Student: The target is a DUF4364 family protein from a Candidatus Bathyarchaeota archaeon: MKRRRSTLEIYIDILKKVSLGVGKPTNLMYKTNLSWLSLNRALRSLISQGLIIVVEKDGKRFYRITEDGRRVLEQLERAKKLLLA

The starting minibinder is: DEDEEEILKKLAKRAKELEKFIKKFAEAVAADPDDEEVAELFGKFLKMFAKKSDFVQEAYKKASKKTKKKIEIFYKKFVKLLLQKTEIWDKNQ

Structure prediction before any mutation:
């Protein structure tokens, strides 16, 4: 039986994908396997805290991770590793 | 050693700060788990968790071998608090 991802796992996945250059919203939705509503809710949270920024080019949105976002990602990945051990 | 006891006191204080935030988060989830405030508080918590974890890591680098083990126990408590917060929200979504 397939287990539902936790909110923490979802936030880590988003931060990781964006840190690796997945900045286009449709690609990010596909790569994180999230609904549009779920992805946007998480992104608004991350943007409000300055962990991700929106870059607009030619009327299109792209997401990029910030220095603070990378720091958060590193600490969450460390915490996740402790939980799996 | 006095410096190491001070480090442990500061870690305990930071753990209590996280616990207070979890209580505030739980109250917000109970009121309306779909409120934008809940998502905002979760993002703030992630930032706070990372900052306090940075402090734990710096303390760990400076600590004696004996104190490193105590710091690892405190870090596990930090991680447990992170889990508690996400579980509160996950159960109400």

Where do they meet?

Tutor: Structures and binding changes alike are computed here, not measured. The binder's second and third helices cover a mostly helical site. Its Phe42, Leu46, Phe49, Val79 and Leu82 meet a largely hydrophobic patch including target Leu8, Tyr11, Leu76, Ala79 and Leu82. Around that lie the target's polar Thr7, Arg41, Arg44, Ser45, Gln49, Gln75 and Arg78. We compare each mutant with the reference, the best design so far. Residues are the binder's unless marked as the target's.

Student: Does Glu40Ile do anything to binding at all?

Tutor: Yes, it strengthens predicted binding. Both side chains, on helix 2, only graze target Ser45, Ser48 and Gln49, so no new contact explains it. Shedding a charge at the rim may help. This becomes the reference.

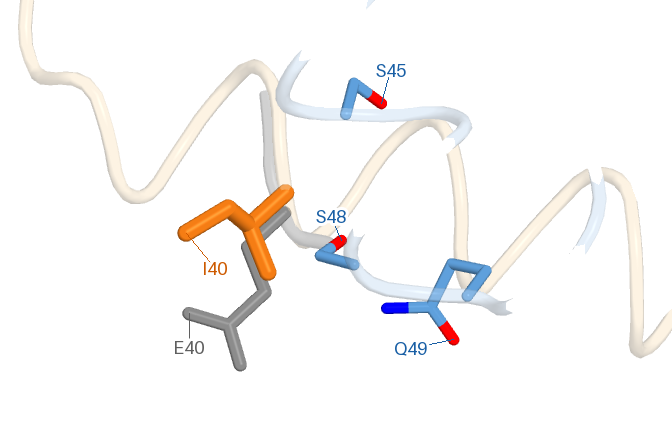
Glu40Ile beside target Ser45, Ser48 and Gln49, with the old side chain gray, the new orange and the target's residues blue. Dashes in these pictures mark polar contacts in a single prediction; the discussion ignores those that don't recur across predictions.

Student: Is binding preserved in the Asp34Gly+Phe42His+Leu46Met mutant?

Tutor: No, it's predicted to fall sharply, with no reliable pose. In the reference, loop residue Asp34 skims target Arg41, Phe42 rests on target Thr7 and Tyr11, and Leu46 on target Tyr11 and Leu76. Altering two central hydrophobic residues may be too much, but no swap is isolated.

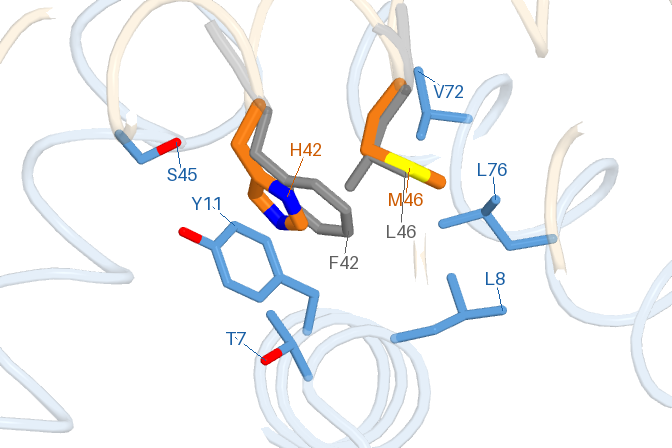
Leu46Met and Phe42His, laid onto the earlier pose, near target Thr7, Tyr11 and Leu76.

Student: Does Leu46Met+Val56Leu+Gln57Ile reduce binding?

Tutor: Yes, the predicted drop is large. Met46 retains leucine's partners, and position 56 has no stable target contact either way. Ile57 gives up glutamine's hydrogen bond to target Gln75 and most of its packing on target Arg78. Leu82 also leaves target Leu76. Any of the swaps could contribute.

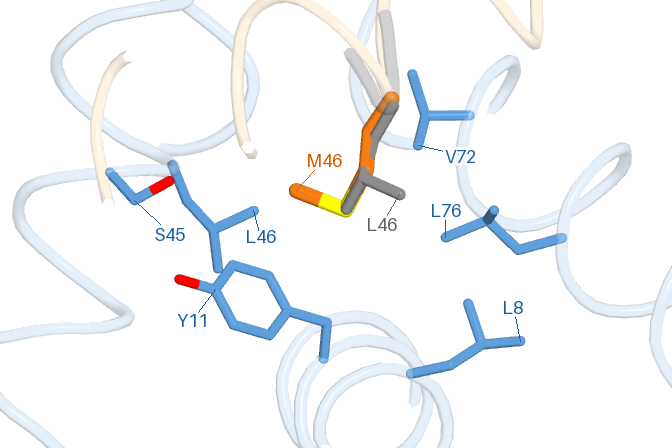
Leu46Met among target residues including Leu8, Tyr11 and Leu76.

Student: Is binding better after Glu2Leu, or not?

Tutor: Not better; the prediction is about unchanged. Position 2 lies on helix 1, and neither residue engages the target.

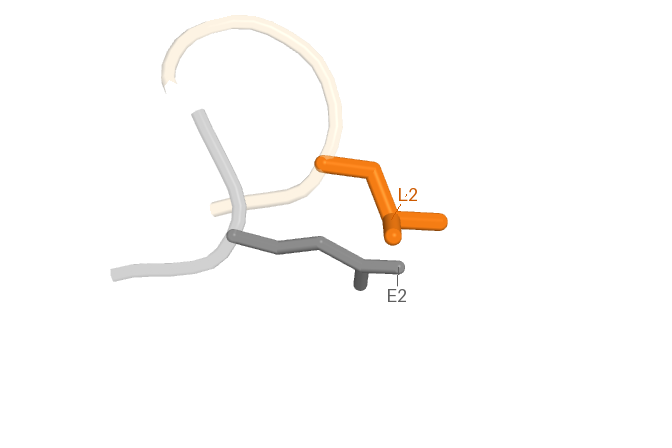
Glu2Leu, with no target residue close enough to draw.

Student: Does Ala39Gln+Ile40Ser+Leu46Tyr affect binding at all?

Tutor: Yes, it greatly weakens predicted binding and leaves no trustworthy pose. Ala39 normally lies against target Arg41, its backbone bonded to target Ser45, while Ile40 is peripheral. A bulky tyrosine might not fit Leu46's place between target Tyr11 and Leu76, though the other swaps cloud that inference.

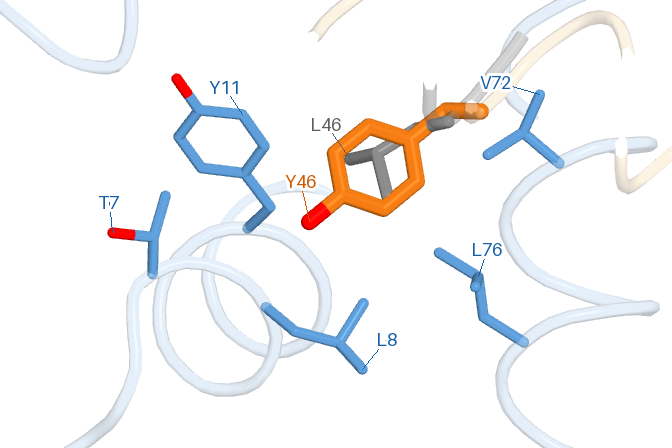
Leu46Tyr near target Tyr11, Val72 and Leu76.

Student: Is binding preserved with Ala39Ile?

Tutor: No, it's predicted to be reduced. Isoleucine keeps alanine's contacts and adds packing against target Arg44 and Ser45. More contact needn't mean a better fit, and these contacts don't explain the loss.

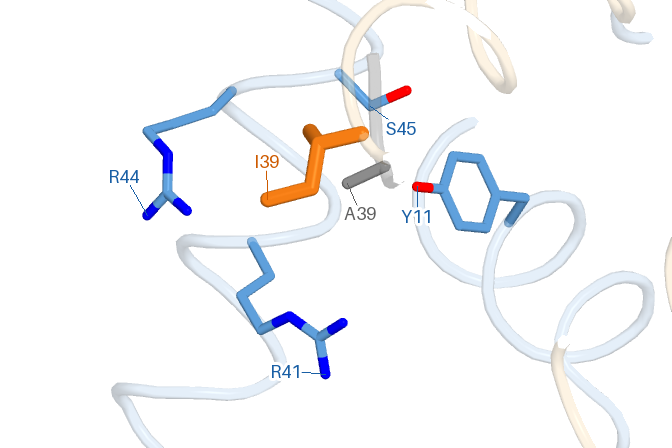
Ala39Ile beside target Arg41, Arg44 and Ser45.

Student: Does Gln57Ile alone reduce binding?

Tutor: No, it increases predicted binding. This helix 2 position loses its hydrogen bond to target Gln75 but still packs on target Arg78, and Phe49 picks up target Gln75. Isoleucine plausibly suits the hydrocarbon stretch of arginine's side chain. The earlier triple's loss therefore seems to involve Leu46Met, Val56Leu or the combination. The reference now carries Ile40 and Ile57.

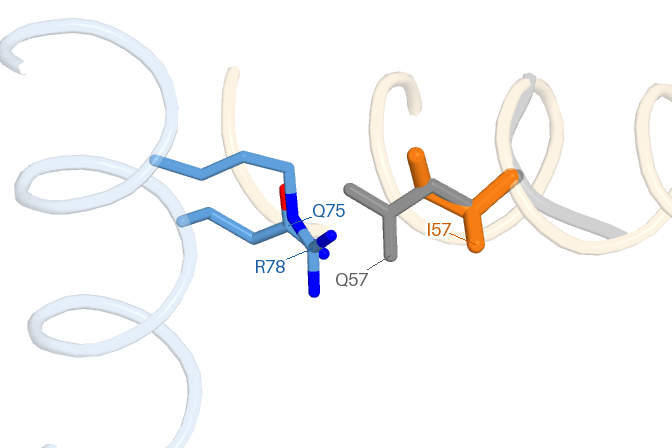
Gln57Ile beside target Gln75 and Arg78.

Student: On this reference, is binding better after Ala39Ile, or not?

Tutor: It's much worse in the prediction. Ile39 keeps the backbone bond and packs against target Arg44 and Ser45, but loses target Arg41, while Glu36 stops packing on target Arg44. The branched side chain may disturb its neighbours here.

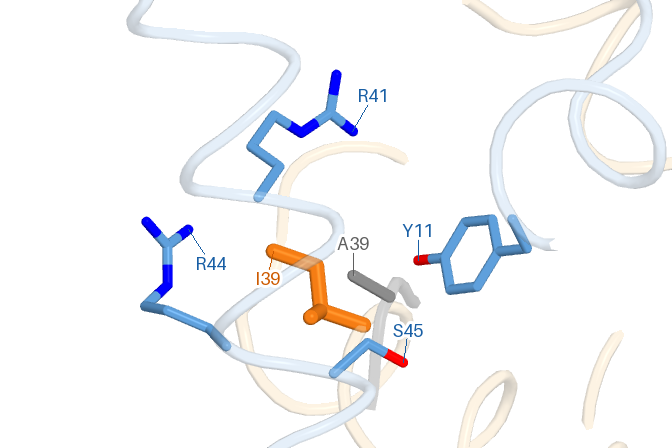
Ala39Ile with target Tyr11, Arg41, Arg44 and Ser45.

Student: Does Ala39Ile+Thr86Asp+Asn92Ala do anything to binding?

Tutor: Yes, it strengthens modelled binding. Ile39 now touches target Arg41, Arg44 and Ser45 together. On helix 3, Asp86 keeps threonine's contact with target Thr7 but drops target Leu8, and position 92 stays clear of the target. Trp89 gains target Arg41, and Lys76 gains target Leu82. Since Ala39Ile alone is unfavorable, context apparently matters, but no single swap earns the credit. All three enter the reference.

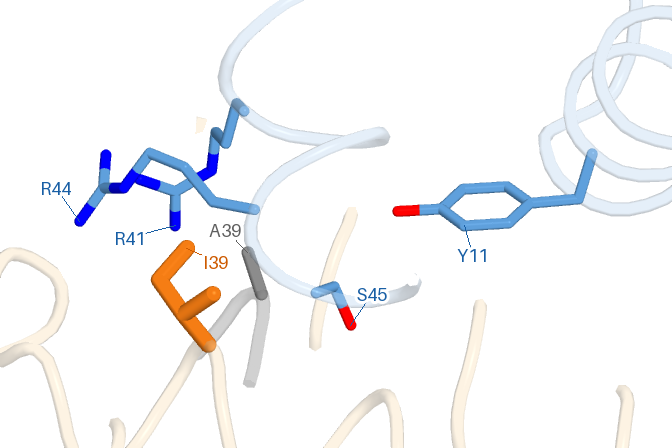
Ala39Ile, from the triple mutant, near target Arg41, Arg44 and Ser45.

Student: Is binding preserved in the Lys51Glu mutant?

Tutor: Yes, essentially preserved, by prediction. Lys51 on helix 2 has no lasting target contact, and glutamate only brushes target Arg71. Asp54 gains a salt bridge to that arginine while Lys47 loses its hydrogen bond to target Gln49, perhaps an even trade. The reference stays.

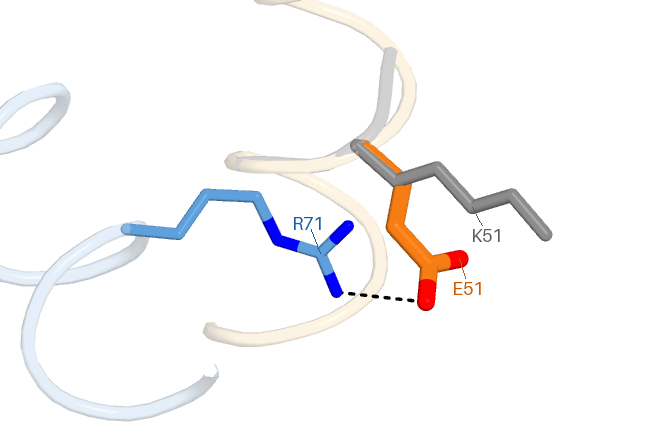
Lys51Glu near target Arg71.

Student: Does Tyr75Lys reduce binding?

Tutor: Yes, it reduces predicted binding. Tyr75 on helix 3 lies against target Arg78 and Leu82 and hydrogen-bonds to the backbone of target Ala79. Lysine instead reaches target Leu83 and the backbone of target Leu82. The pose shifts, and Lys47 loses its salt bridge to target Asp68. A flexible, charged chain seems a poor substitute for the ring.

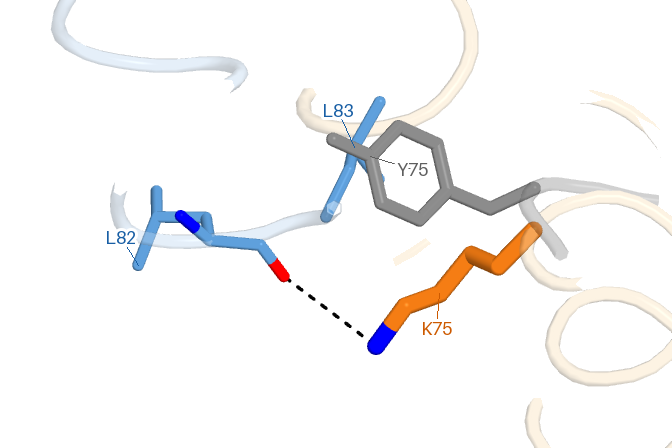
Tyr75Lys near target Leu82 and Leu83, with the old binder laid onto the new pose.

Student: Is binding better after Lys20Ala+Phe42His+Phe74Leu, or not?

Tutor: Not better; it's computed to be about level. Positions 20 and 74 don't engage the target before or after. His42 keeps phenylalanine's packing on target Tyr11, loses target Thr7 and adds a hydrogen bond to target Ser45. A polar ring seems acceptable here, at least in this company. The reference is unchanged.

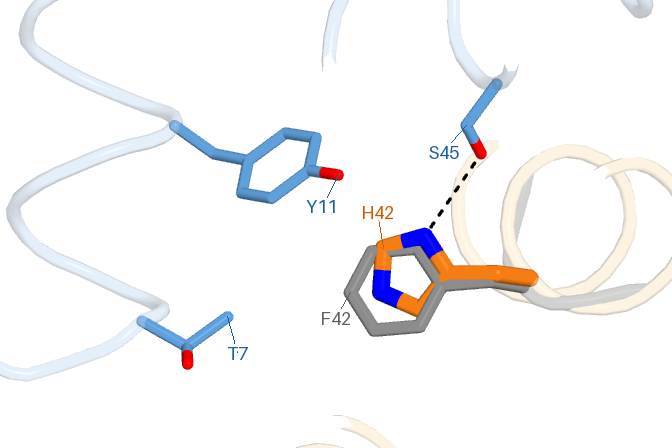
Phe42His with target Thr7, Tyr11 and Ser45.

Student: Does Ile40Tyr change binding at all?

Tutor: Not really, it's predicted to be neutral. In the current reference, position 40 bonds to target Gln49 through its backbone, which tyrosine can do equally well. Tyrosine also packs against that glutamine, but Lys47 stops doing so. Ile40 stays.

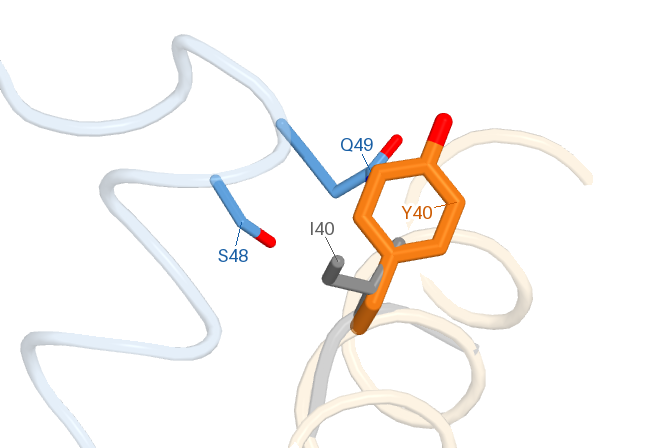
Ile40Tyr beside target Ser48 and Gln49.

Student: Is binding preserved with Lys76Arg?

Tutor: No, it's expected to drop steeply. Lys76 on helix 3 leans on target Leu82, whereas arginine finds no stable contact, and neighbouring Tyr75 loses its bond to target Ala79. The charge is the same, so shape probably matters.

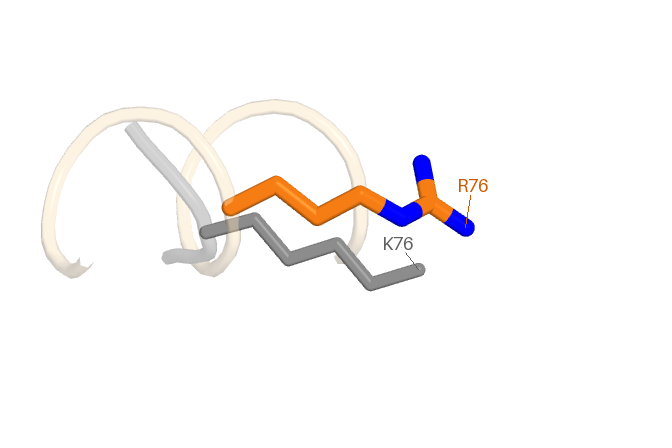
Lys76Arg, with the old binder laid onto the new pose and no target residue close enough to draw.

Student: Does Tyr75Leu reduce binding?

Tutor: Yes, severely in the prediction, and no dependable pose emerges. Leucine lacks both the flat ring that lies on target Arg78 and Leu82 and the hydroxyl that can reach target Ala79. Taken with lysine, this suggests that neither length nor hydrophobicity alone replaces tyrosine.

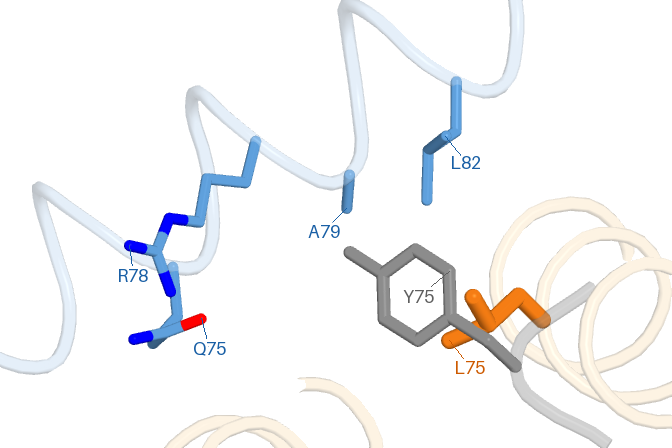
Tyr75Leu near target Gln75, Arg78, Ala79 and Leu82.

Student: Is binding better after Leu11Ile, or not?

Tutor: Not better; predicted binding hardly moves. This conservative swap is on helix 1, and neither side chain holds the target.

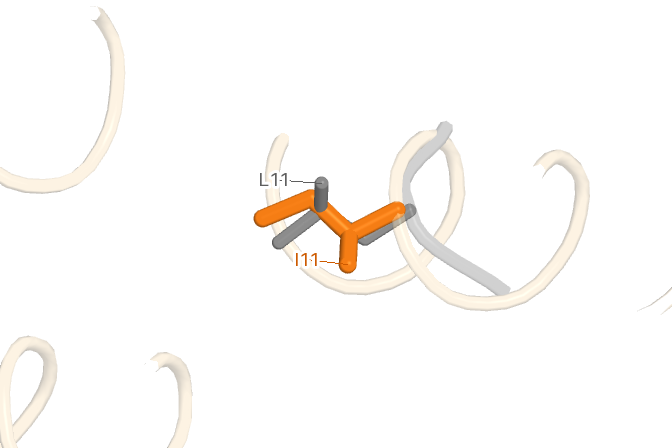
Leu11Ile, with no target residue within drawing range.

Student: Does Pro33Tyr+Ile40Leu+Asp86Thr do anything to binding?

Tutor: Yes, it weakens predicted binding considerably. Tyr33 loses the loop's backbone hydrogen bond to target Arg41, and Leu40 loses the one to target Gln49. Thr86 packs on target Leu8 in place of Thr7. Removing proline may loosen the loop, but the three effects can't be separated.

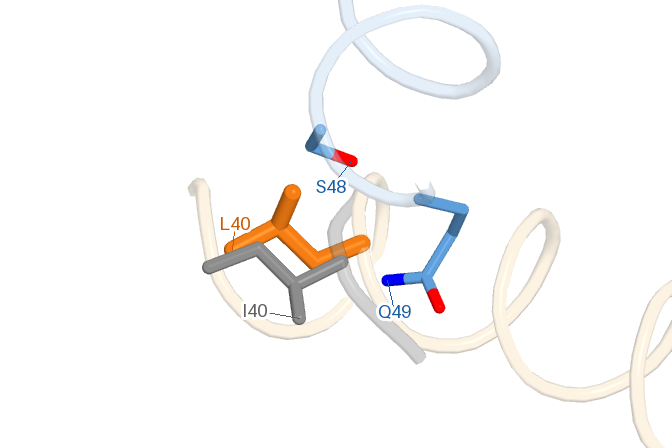
Ile40Leu beside target Ser48 and Gln49.

Student: Is binding preserved in the Phe25Leu mutant?

Tutor: No, the computed loss is large. Neither residue at this helix 1 position engages the target, yet Phe42 comes off target Thr7 and Tyr11, and Lys76 off target Leu82, despite some new helix 3 contacts. Phe25 may brace the binding helices from within the binder.

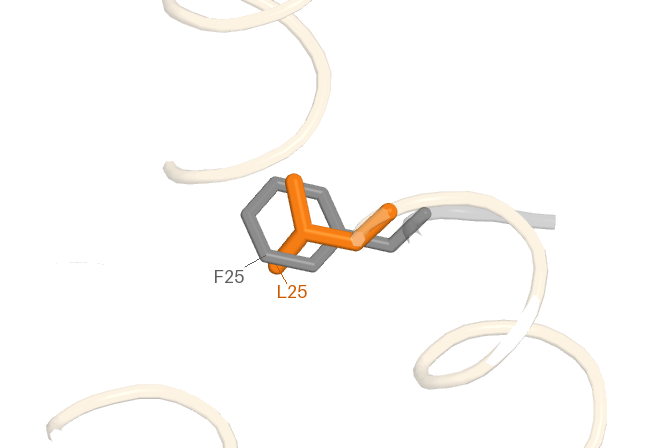
Phe25Leu, with no target residue near enough to show.

Student: Does Ser53His reduce binding?

Tutor: Yes, it's predicted to reduce it greatly. Ser53 on helix 2 sits against target Gln75. Histidine hydrogen-bonds to that residue and reaches target Arg78 and Ala79, but Phe49 loses target Gln75 and Tyr75 loses target Arg78. The larger ring probably crowds them out.

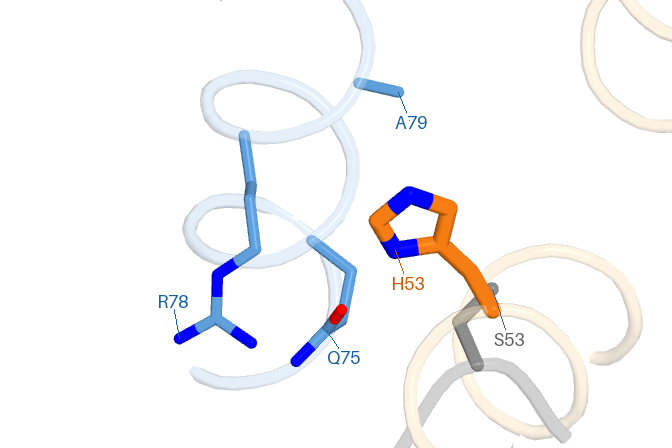
Ser53His among target Gln75, Arg78 and Ala79.

Student: Which design comes out best overall?

Tutor: The one carrying Ala39Ile+Glu40Ile+Gln57Ile+Thr86Asp+Asn92Ala, with a confidently modelled interface and far better predicted binding than the start: DEDEEEILKKLAKRAKELEKFIKKFAEAVAADPDDEEVIILFGKFLKMFAKKSDFVIEAYKKASKKTKKKIEIFYKKFVKLLLQKDEIWDKAQ

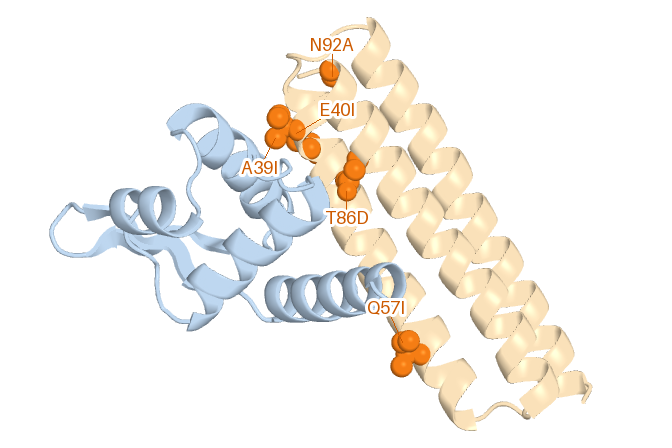
The final complex, with the target pale blue, the binder pale orange and side chains that differ from the start as orange spheres.

Student: So what does this target want from a binder?

Tutor: The predictions favor a hydrophobic centre: Leu46 and Phe49 against target Leu76, a ring at 42 against target Tyr11, and Val79 against target Ala79, Leu82 and Leu83. Beside it they favor tyrosine at 75, lysine at 76, a small residue at 53 and isoleucine at 57, along the target's Gln75 to Leu82 stretch. Position 40 does better with isoleucine or tyrosine than glutamate, while Ile39 is favored only together with Asp86 and Ala92.

The best model also keeps a polar rim, pairing Glu36 with target Arg44, Lys47 with target Asp68, Asp90 with target Thr7 and Pro33's backbone with target Arg41, though none is tested alone.

The predictions argue against bulk at 53, replacing Tyr75 or Lys76, and shrinking Phe25, even though it lies outside the interface. Changing Leu46 also looks risky, but that evidence comes only from combined swaps.